Q: What are we starting from, and how does it sit?

A: The target is a DUF465 domain-containing protein from Sphingomonadales, and the binder is an antibody Fv. All structures and outcomes here are computed predictions, with no experimental check.

Q: Here is the target: MSEHGQDLHSLFPQATDRLHDLKLNDAHFRTLADRYHALLGEITPIEDGTAPASDERLEDLKKQRLALLDQIGTLIAAEPA

And the starting design: VH: QVQLQQSDAELVKPGASVKISCKASGYSFLVLDIHWAKQKPEQGLEWIGYILVFANLVKYNEKFKGKATLTADKSSSTAYMQLNSLTSEDSAVYFCKRDTFRHWGQGTTLTVSS VL: DIQMTQSPASLSVSVGETVTITCRASENPDKKVAWYQQKQGKSPQLLVYAISHLADGVPSRFSGSGSGTQYSLKINSLQSEDFGSYYCQHQNYGRLTFGGGTRLEIK

Predicted starting complex, target first:
């Protein structure tokens, strides 16, 4: 979990049970969650000033972050199988 | 080009509240964070907190919890900081800044006087 | 949070001199150290990040260094436009901590 407060439970606080169920039962969710966490691992050093990046690169990474969160949000809202 | 345009200087009485705005342009407001900082003339910069706009998620410096409230209006690309129960200790220049080191607003001077 | 103790609080110097400003971190900041310049009435401007990496457009007379808990900003051959205030900064997971600042004044 990220110390940013940007972990999925912090971003979807009313979906704790659903997130737990998805993690256990949905391989697509696990893929998206893994990609999300990898992306945070790329963003955090840039924000903290330990990795160089242009403003445009950082904005692009954060657009990708939002796109992943939209996909995860869709899975959260969908009915369980 | 990135621009953060802050609202005009404020002169207010002790005990009042004020809401400072920070209008963003030149980037995707929804996807980037906004920080706020305080600077008094005899003191350096103090970080107040940040808002993660897309999630409306706020992190505060503990010193400013209860004093400051950070919000954002996605439709107008504007971040806001409200300061409550104003005292002379709140007189300062307040800056908004983007999530990187490079983009700061021009500052908003707040004067609290009786 | 890591505290950044900056010294000196002020300096009075002449154009052409070399200046060193220091910042002591309360614990190892893991390279997350930046330096800002602020002219009177203006917002801060980034000079250095990641201890020693110059921001775009910053003259090479500026340099950052340090390790452990001790960090420095050096200004070689000081120019008239360099007068103003300087701040060190640490950032960790979006939380910012600033040094107390150094006011650099013309002698």
């Amino acid at each position: 979990m990220s110390e940013h407060g940007q972990d999925l439970h912090s971003l979807f606080p009313q979906a704790t049970d659903r997130l737990h169920d998805l993690k256990l039962n949905d391989a697509h969710f696990r893929t998206l969650a893994d990609r999300y966490h990898a992306l945070l691992g790329e963003i955090t050093p840039i924000e903290d000033g330990t990795a160089p990046a242009s403003d445009e690169r950082l904005e692009d990474l954060k657009k990708q972050r939002l796109a992943l969160l939209d996909q995860i949000g869709t899975l959260i809202a969908a009915e369980p199988a | 080009q990135v621009q953060l345009q802050q609202s005009d200087a404020e002169l207010v009485k002790p005990g009042a509240s004020v809401k400072i705005s920070c209008k963003a342009s030149g980037y995707s407001f929804l996807v980037l964070d906004i920080h706020w900082a305080k600077q008094k003339p005899e003191q350096g910069l103090e970080w107040i907190g940040y808002i993660l706009v897309f999630a409306n998620l706020v992190k505060y410096n503990e010193k400013f919890k209860g004093k400051a409230t950070l919000t954002a209006d996605k439709s107008s690309s504007t971040a806001y900081m409200q300061l409550n129960s104003l005292t002379s200790e709140d007189s300062a220049v307040y800056f908004c800044k983007r999530d990187t080191f490079r983009h700061w607003g021009q500052g908003t001077t707040l004067t609290v006087s009786s | 949070d890591i505290q950044m103790t900056q010294s000196p609080a002020s300096l009075s110097v002449s154009v052409g001199e070399t200046v060193t400003i220091t910042c002591r971190a309360s614990e190892n900041p893991d390279k997350k150290v930046a330096w800002y310049q602020q002219k009177q009435g203006k917002s801060p401007q980034l000079l250095v990040y990641a201890i020693s990496h110059l921001a775009d457009g910053v003259p090479s007379r500026f340099s950052g260094s340090g390790s452990g808990t001790q960090y420095s900003l050096k200004i070689n051959s000081l120019q008239s436009e360099d007068f103003g205030s300087y701040y060190c900064q640490h950032q960790n997971y979006g939380r910012l901590t600033f040094g107390g600042g150094t006011r650099l004044e013309i002698k």

Which parts meet?

A: Numbering runs sequentially along each chain; HC and LC mark the binder's heavy and light chains, and unlabelled residues are the target's. HC Val31 and Phe54 lie along the helix carrying Lys62, Leu66 and Leu69. HC Asp33 and Asp99 form salt bridges with Lys62, while HC Arg102 pairs with Asp55. The light chain covers the stretch from Glu47 to Pro52, where LC Lys32 pairs with Asp48, and LC Tyr93 reaches His4.

Q: Is binding enhanced by HC F54H/D99E with LC Y93F/G94A?

A: No, it is predicted to diminish. HC His54 keeps Leu66 and Leu69 but gives up Leu11 and Arg65. HC Glu99 loses the Lys62 salt bridge despite keeping its charge, LC Phe93 loses a backbone hydrogen bond to Asp48, and LC Ala94 makes no lasting contact. Any of these could contribute.

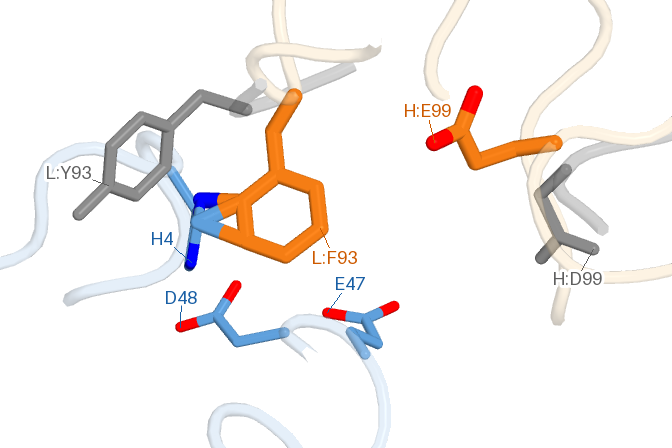
LC Y93F and HC D99E near His4, Glu47 and Asp48, with the old binder overlaid on the new pose; old side chains are gray, new ones orange and target residues blue. These views use one predicted model apiece and draw its polar contacts as dashes; the text counts only contacts that most of the models share.

Q: Is LC L96Y worth pursuing?

A: Yes, it is predicted to bind better and becomes the running best. The CDR-L3 leucine had no steady contact, and the tyrosine only grazes Glu47. Nearby LC Tyr93 now packs against Glu47, though HC Val31 leaves Leu66. The larger ring may support the loop, but the direct contact explains little.

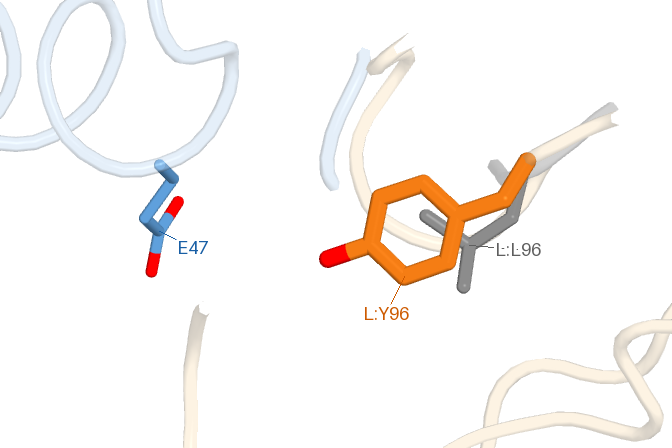
LC L96Y beside Glu47.

Q: Imagine changing the running best only by LC R95I. How would affinity compare?

A: Predicted affinity is comparable, so the mutation is not kept. Neither side chain holds a target contact, which probably explains why trading a charge for a hydrophobic group matters so little.

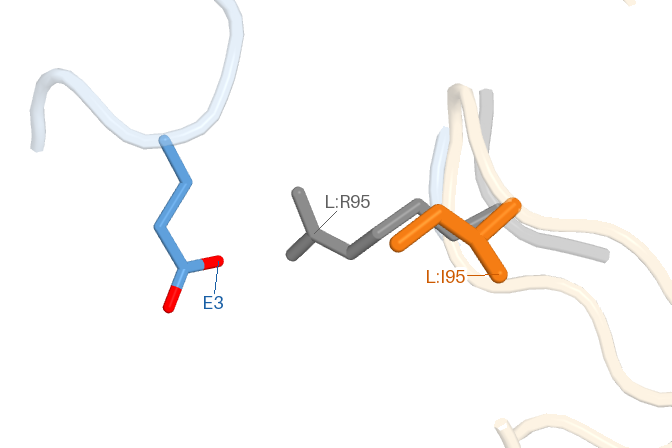
LC R95I with Glu3.

Q: Rate HC R98P/F101E with LC Q91H/Y96H as positive, negative or null.

A: Strongly negative in the prediction, with no reliable pose. LC Gln91 had packed against Asp48, while the other three lightly touched Glu59, Ile46 and Glu47. Proline could distort CDR-H3, and glutamate brings negative charge toward an acidic surface, but the causes cannot be separated.

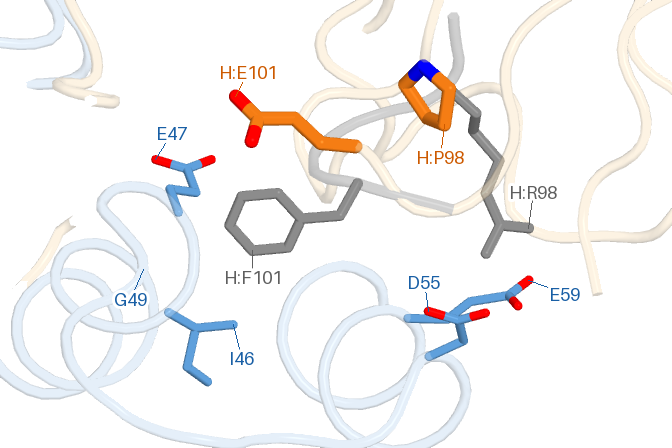
HC F101E and R98P overlaid on the earlier pose, with Ile46, Glu47, Gly49, Asp55 and Glu59.

Q: Does HC S28R/D33P/F54L/R102F lose affinity?

A: Yes, the predicted loss is large, and the binder again has no dependable placement. The mutations remove HC Asp33's salt bridges to Lys62 and Arg65, HC Arg102's bridge to Asp55, and the HC Phe54 ring on Leu66 and Leu69. HC Ser28 only brushed the helix. Losing several anchors together may be too much.

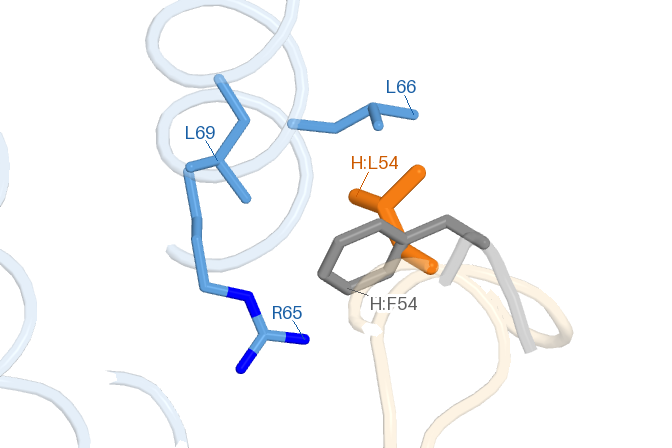
HC F54L overlaid on the earlier pose, with Arg65, Leu66 and Leu69.

Q: Would swapping in LC Y93T improve our hit?

A: No, it is a predicted setback. Tyrosine packed against His4 and Glu47, with a backbone hydrogen bond to Asp48. Threonine touches only Glu3 and His4, suggesting that a short side chain cannot link the target's N-terminal loop to its acidic helix.

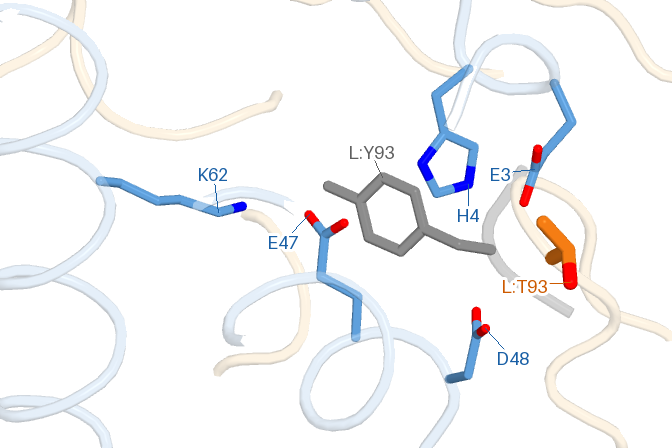
LC Y93T among Glu3, His4, Glu47, Asp48 and Lys62.

Q: Does HC D33Q enhance binding?

A: No, modelled binding is diminished. The CDR-H1 aspartate sat close to Glu47, a like charge, but formed salt bridges with Lys62 and Arg65. Neutral glutamine gives up both bridges and just skims Gln6 and Glu47. The attraction apparently outweighs the repulsion.

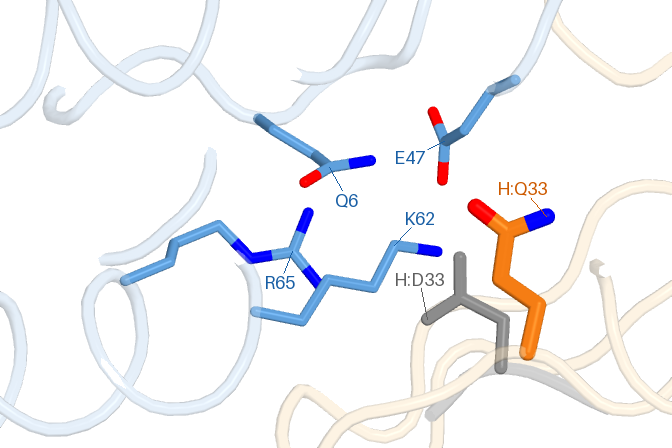
HC D33Q with Gln6, Glu47, Lys62 and Arg65.

Q: Is HC V31L worth taking further?

A: No, it is expected to bind worse. Valine rested on Lys62 and Lys63; leucine moves to Lys63 and Leu66, and HC Asp33 loses its bridge to Lys62. The extra carbon may nudge CDR-H1 out of position.

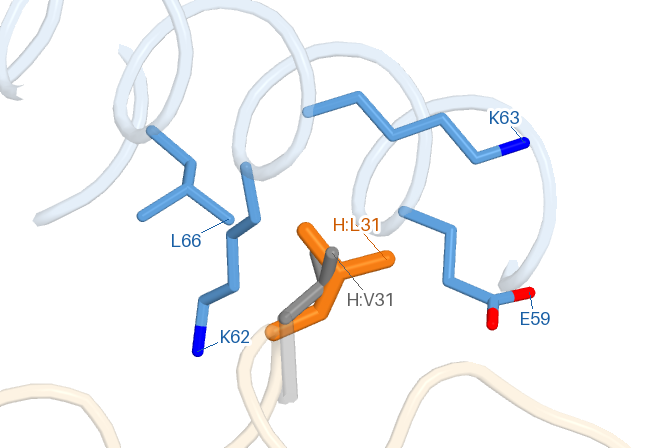
HC V31L with Glu59, Lys62, Lys63 and Leu66.

Q: Suppose the only difference is LC K32Y/G94L. How does affinity compare?

A: It is predicted to be much lower. LC Tyr32 lies against Asp48, Gly49 and Thr50 but lacks the lysine's salt bridge to Asp48. LC Leu94 packs against Glu47, where glycine made no steady contact. The lost bridge or crowding in CDR-L3 could be responsible in this setting.

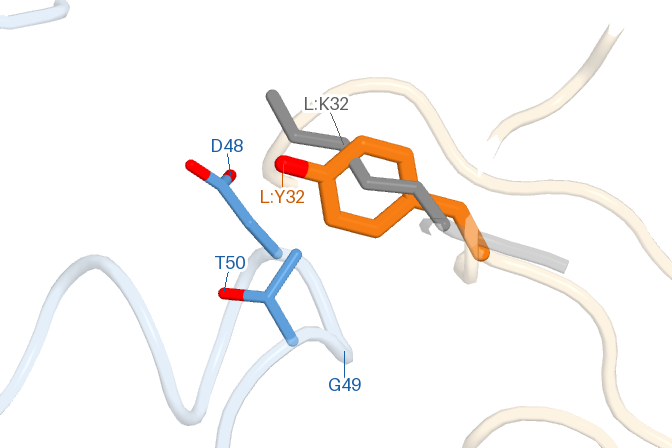
LC K32Y with Asp48, Gly49 and Thr50.

Q: How would you rate HC S28K/D99Y?

A: Negative, going by the prediction. HC Lys28 loses the serine's faint contacts with Glu59 and Lys63. HC Tyr99 packs against Leu58 but forfeits the salt bridge to Lys62, plausibly the greater cost.

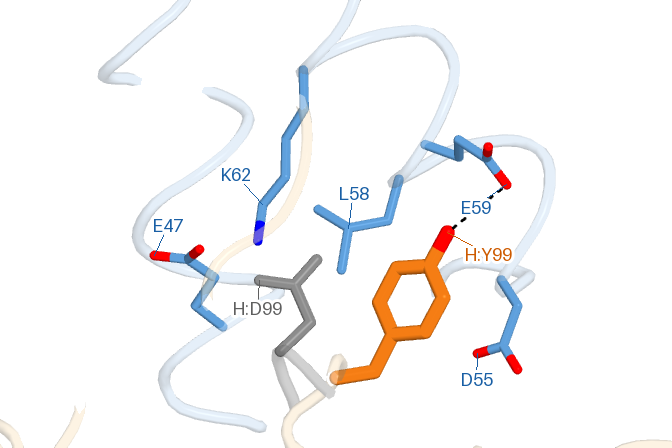
HC D99Y with Glu47, Asp55, Leu58, Glu59 and Lys62.

Q: Does HC L32I/Y50L/K59H/R102T lose affinity?

A: No, predicted affinity is preserved, and the running best stands. HC Ile32 keeps Glu59 but leaves Lys62. HC His59 takes over the hydrogen bond that HC Tyr50 made to the His4 backbone, and HC Thr102 replaces the Asp55 salt bridge with a hydrogen bond. These exchanges seem to balance.

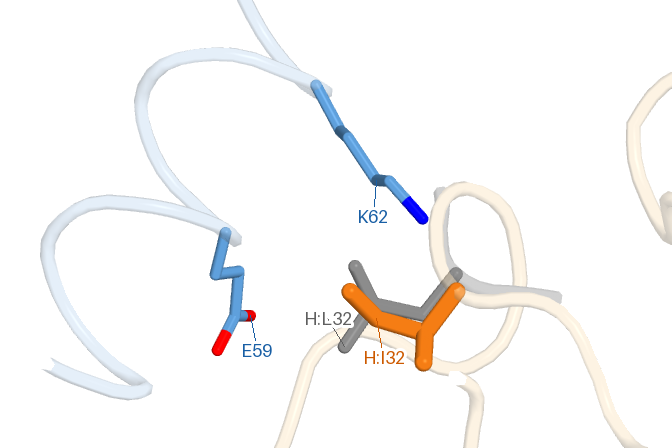
HC L32I with Glu59 and Lys62.

Q: Would switching to HC Y27K be an improvement?

A: No, the prediction is a setback. Tyrosine only grazed Glu59, and lysine finds no steady partner, but HC Leu32 also loses its packing on Glu59 and Lys62. The ring may hold CDR-H1 in shape.

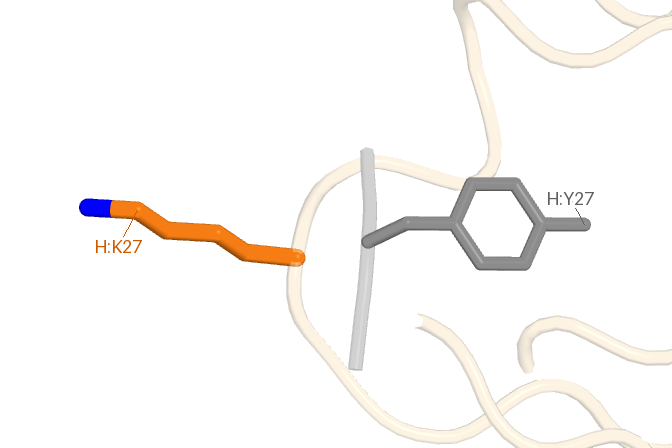
HC Y27K, with the old binder overlaid on the new pose and no target residue close enough to draw.

Q: Is binding enhanced by HC L32M with LC D30S?

A: No, it is essentially unaltered in the model, so neither is kept. Methionine retains leucine's packing on Glu59 and Lys62 and adds Leu58. LC Ser30 brushes Thr50 as aspartate did. HC position 32 seems to accept several sizeable hydrophobic side chains.

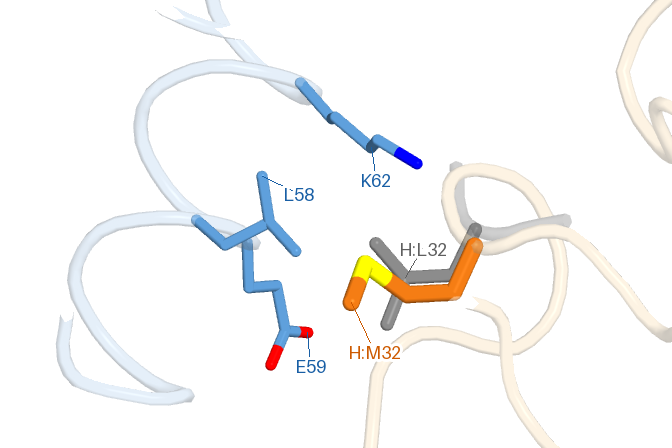
HC L32M with Leu58, Glu59 and Lys62.

Q: Is HC D99Y with LC Y49M worth pursuing?

A: No, predicted binding is worse. In the framework, LC Met49 rests on Pro52 as tyrosine did. HC Tyr99 packs against Glu47 and Leu58 and hydrogen bonds to the Glu47 backbone, but lacks the Lys62 bridge. Every replacement of HC Asp99 so far has lost that bridge and fared worse, though always alongside other mutations.

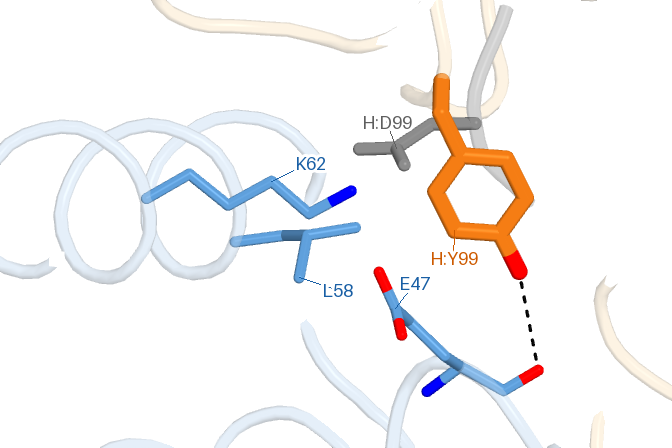
HC D99Y with Glu47, Leu58 and Lys62.

Q: Picture the running best with HC L52Q/T100G and LC Y93R/G94L. How does affinity compare?

A: Predicted affinity is higher, and this becomes the running best. HC Gln52 turns packing on Gln6 into a hydrogen bond. HC Gly100 gives up threonine's contact with Glu47, and HC Arg102 gains a backbone hydrogen bond to Asp55. LC Arg93 hydrogen bonds to His4 and lies along Glu47 and Asp48, where its length and positive charge should suit, while LC Leu94 reaches His4. No single mutation can take the credit.

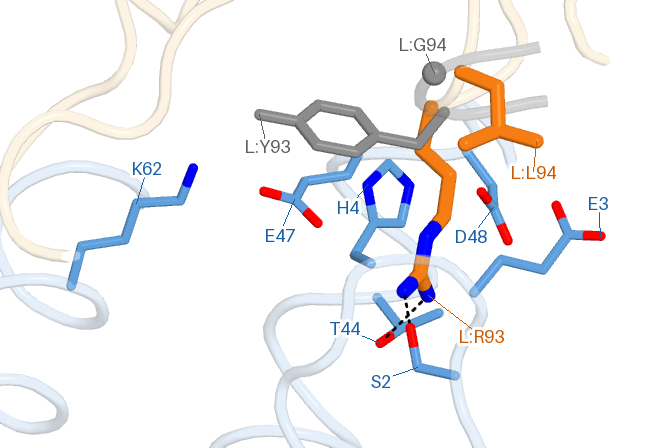
LC Y93R and G94L with Glu3, His4, Thr44, Glu47 and Asp48.

Q: Is HC L32S with LC R93S positive, negative or null?

A: Strongly negative by prediction, and the pose shifts. HC Ser32 barely reaches Lys62, where leucine packed against both it and Glu59. LC Ser93 contacts Glu3 instead of His4, Glu47 and Asp48, and HC Arg102 leaves Asp55. Both serines are probably too short.

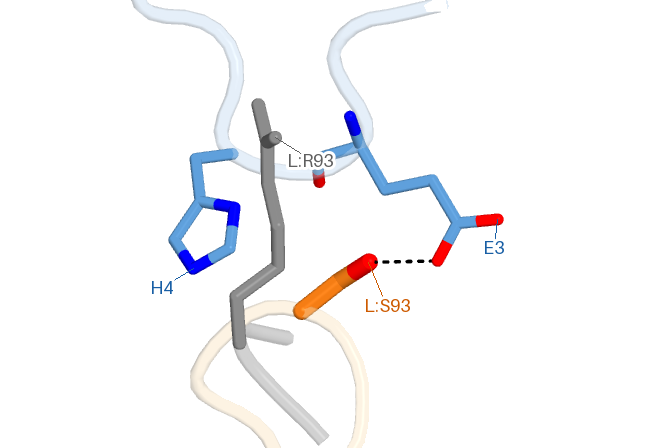
LC R93S with Glu3 and His4, the old binder overlaid on the new pose.

Q: Does HC R98S with LC D30N lose affinity?

A: Yes, a large loss is predicted. HC Arg98 forms a salt bridge with Glu59 in the running best, and serine makes no steady contact. LC Asn30 loses only a faint touch on Thr50. The binder shifts, pulling HC Leu32 off the helix and HC Gln52 from Gln6. The missing arginine is the likelier cause.

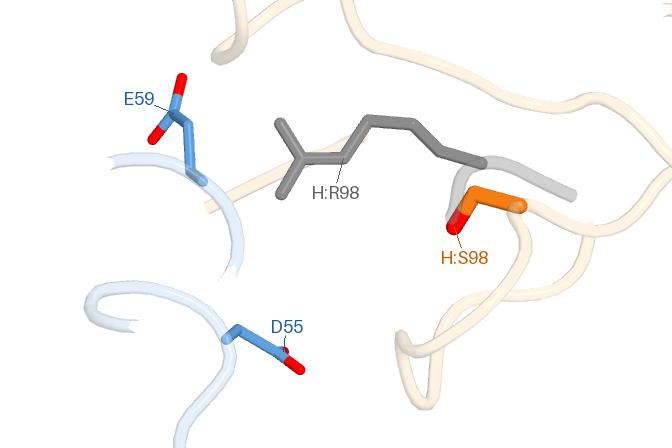
HC R98S with Asp55 and Glu59.

Q: Would swapping in HC L30M with LC K32Y improve our hit?

A: Yes, it is a predicted improvement and becomes the running best. HC Met30 grazes Leu66 as leucine did. Where lysine packed against Asp48, Gly49 and Thr50, LC Tyr32 spans Thr50, Ala51 and Pro52 and makes a backbone hydrogen bond with Gly49. LC Lys31 now hydrogen bonds to the Asp48 backbone.

LC K32Y and G94L fared badly together earlier, yet both are present here. The lysine had already lost its Asp48 salt bridge in the previous running best, so replacing it may now cost less.

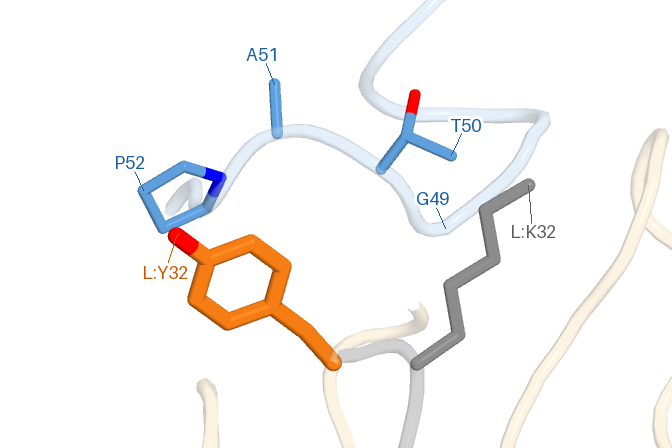
LC K32Y with Gly49, Thr50, Ala51 and Pro52, the old binder overlaid on the new pose.

Q: Which design is best overall?

A: That last one, carrying HC L30M/L52Q/T100G and LC K32Y/Y93R/G94L/L96Y. It is predicted to bind far better than the start, with a confidently modelled interface.

Its sequence is: VH: QVQLQQSDAELVKPGASVKISCKASGYSFMVLDIHWAKQKPEQGLEWIGYIQVFANLVKYNEKFKGKATLTADKSSSTAYMQLNSLTSEDSAVYFCKRDGFRHWGQGTTLTVSS VL: DIQMTQSPASLSVSVGETVTITCRASENPDKYVAWYQQKQGKSPQLLVYAISHLADGVPSRFSGSGSGTQYSLKINSLQSEDFGSYYCQHQNRLRYTFGGGTRLEIK

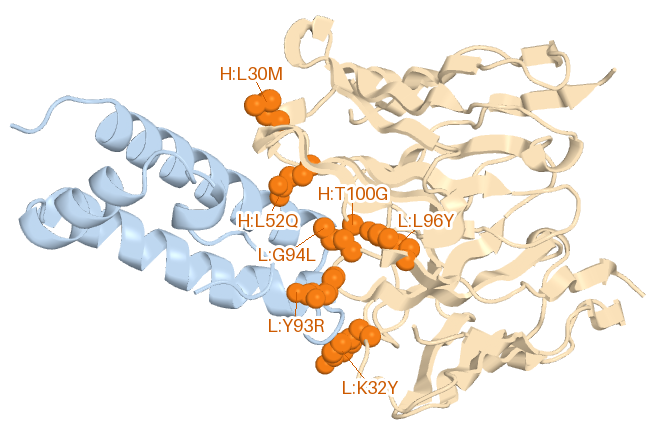
The final complex, with the target pale blue, the binder pale orange and side chains that differ from the start as orange spheres.

Q: What does this target want from a binder?

A: Along the helix, the predictions favor matched charges: aspartates at HC 33 and 99 for Lys62, and arginine at HC 98 for Glu59. Around them they favor compact valine at HC 31, a sizeable hydrophobic side chain at HC 32, and tyrosine at HC 27, probably as loop support. HC Phe54 covers Leu66 and Leu69, though it was never changed alone.

From Glu47 to Pro52, they favor packing and backbone hydrogen bonds, with a long side chain such as arginine at LC 93 reaching across to His4, and tyrosine at LC 96. Tyrosine at LC 32 and leucine at LC 94 appear to depend on the surrounding mutations. Glutamine at HC 52 supplies a hydrogen bond to Gln6.

The predictions argue against shrinking HC 32 or LC 93 to small polar residues, giving up the charges that meet Lys62 and Glu59, or replacing several anchors at once.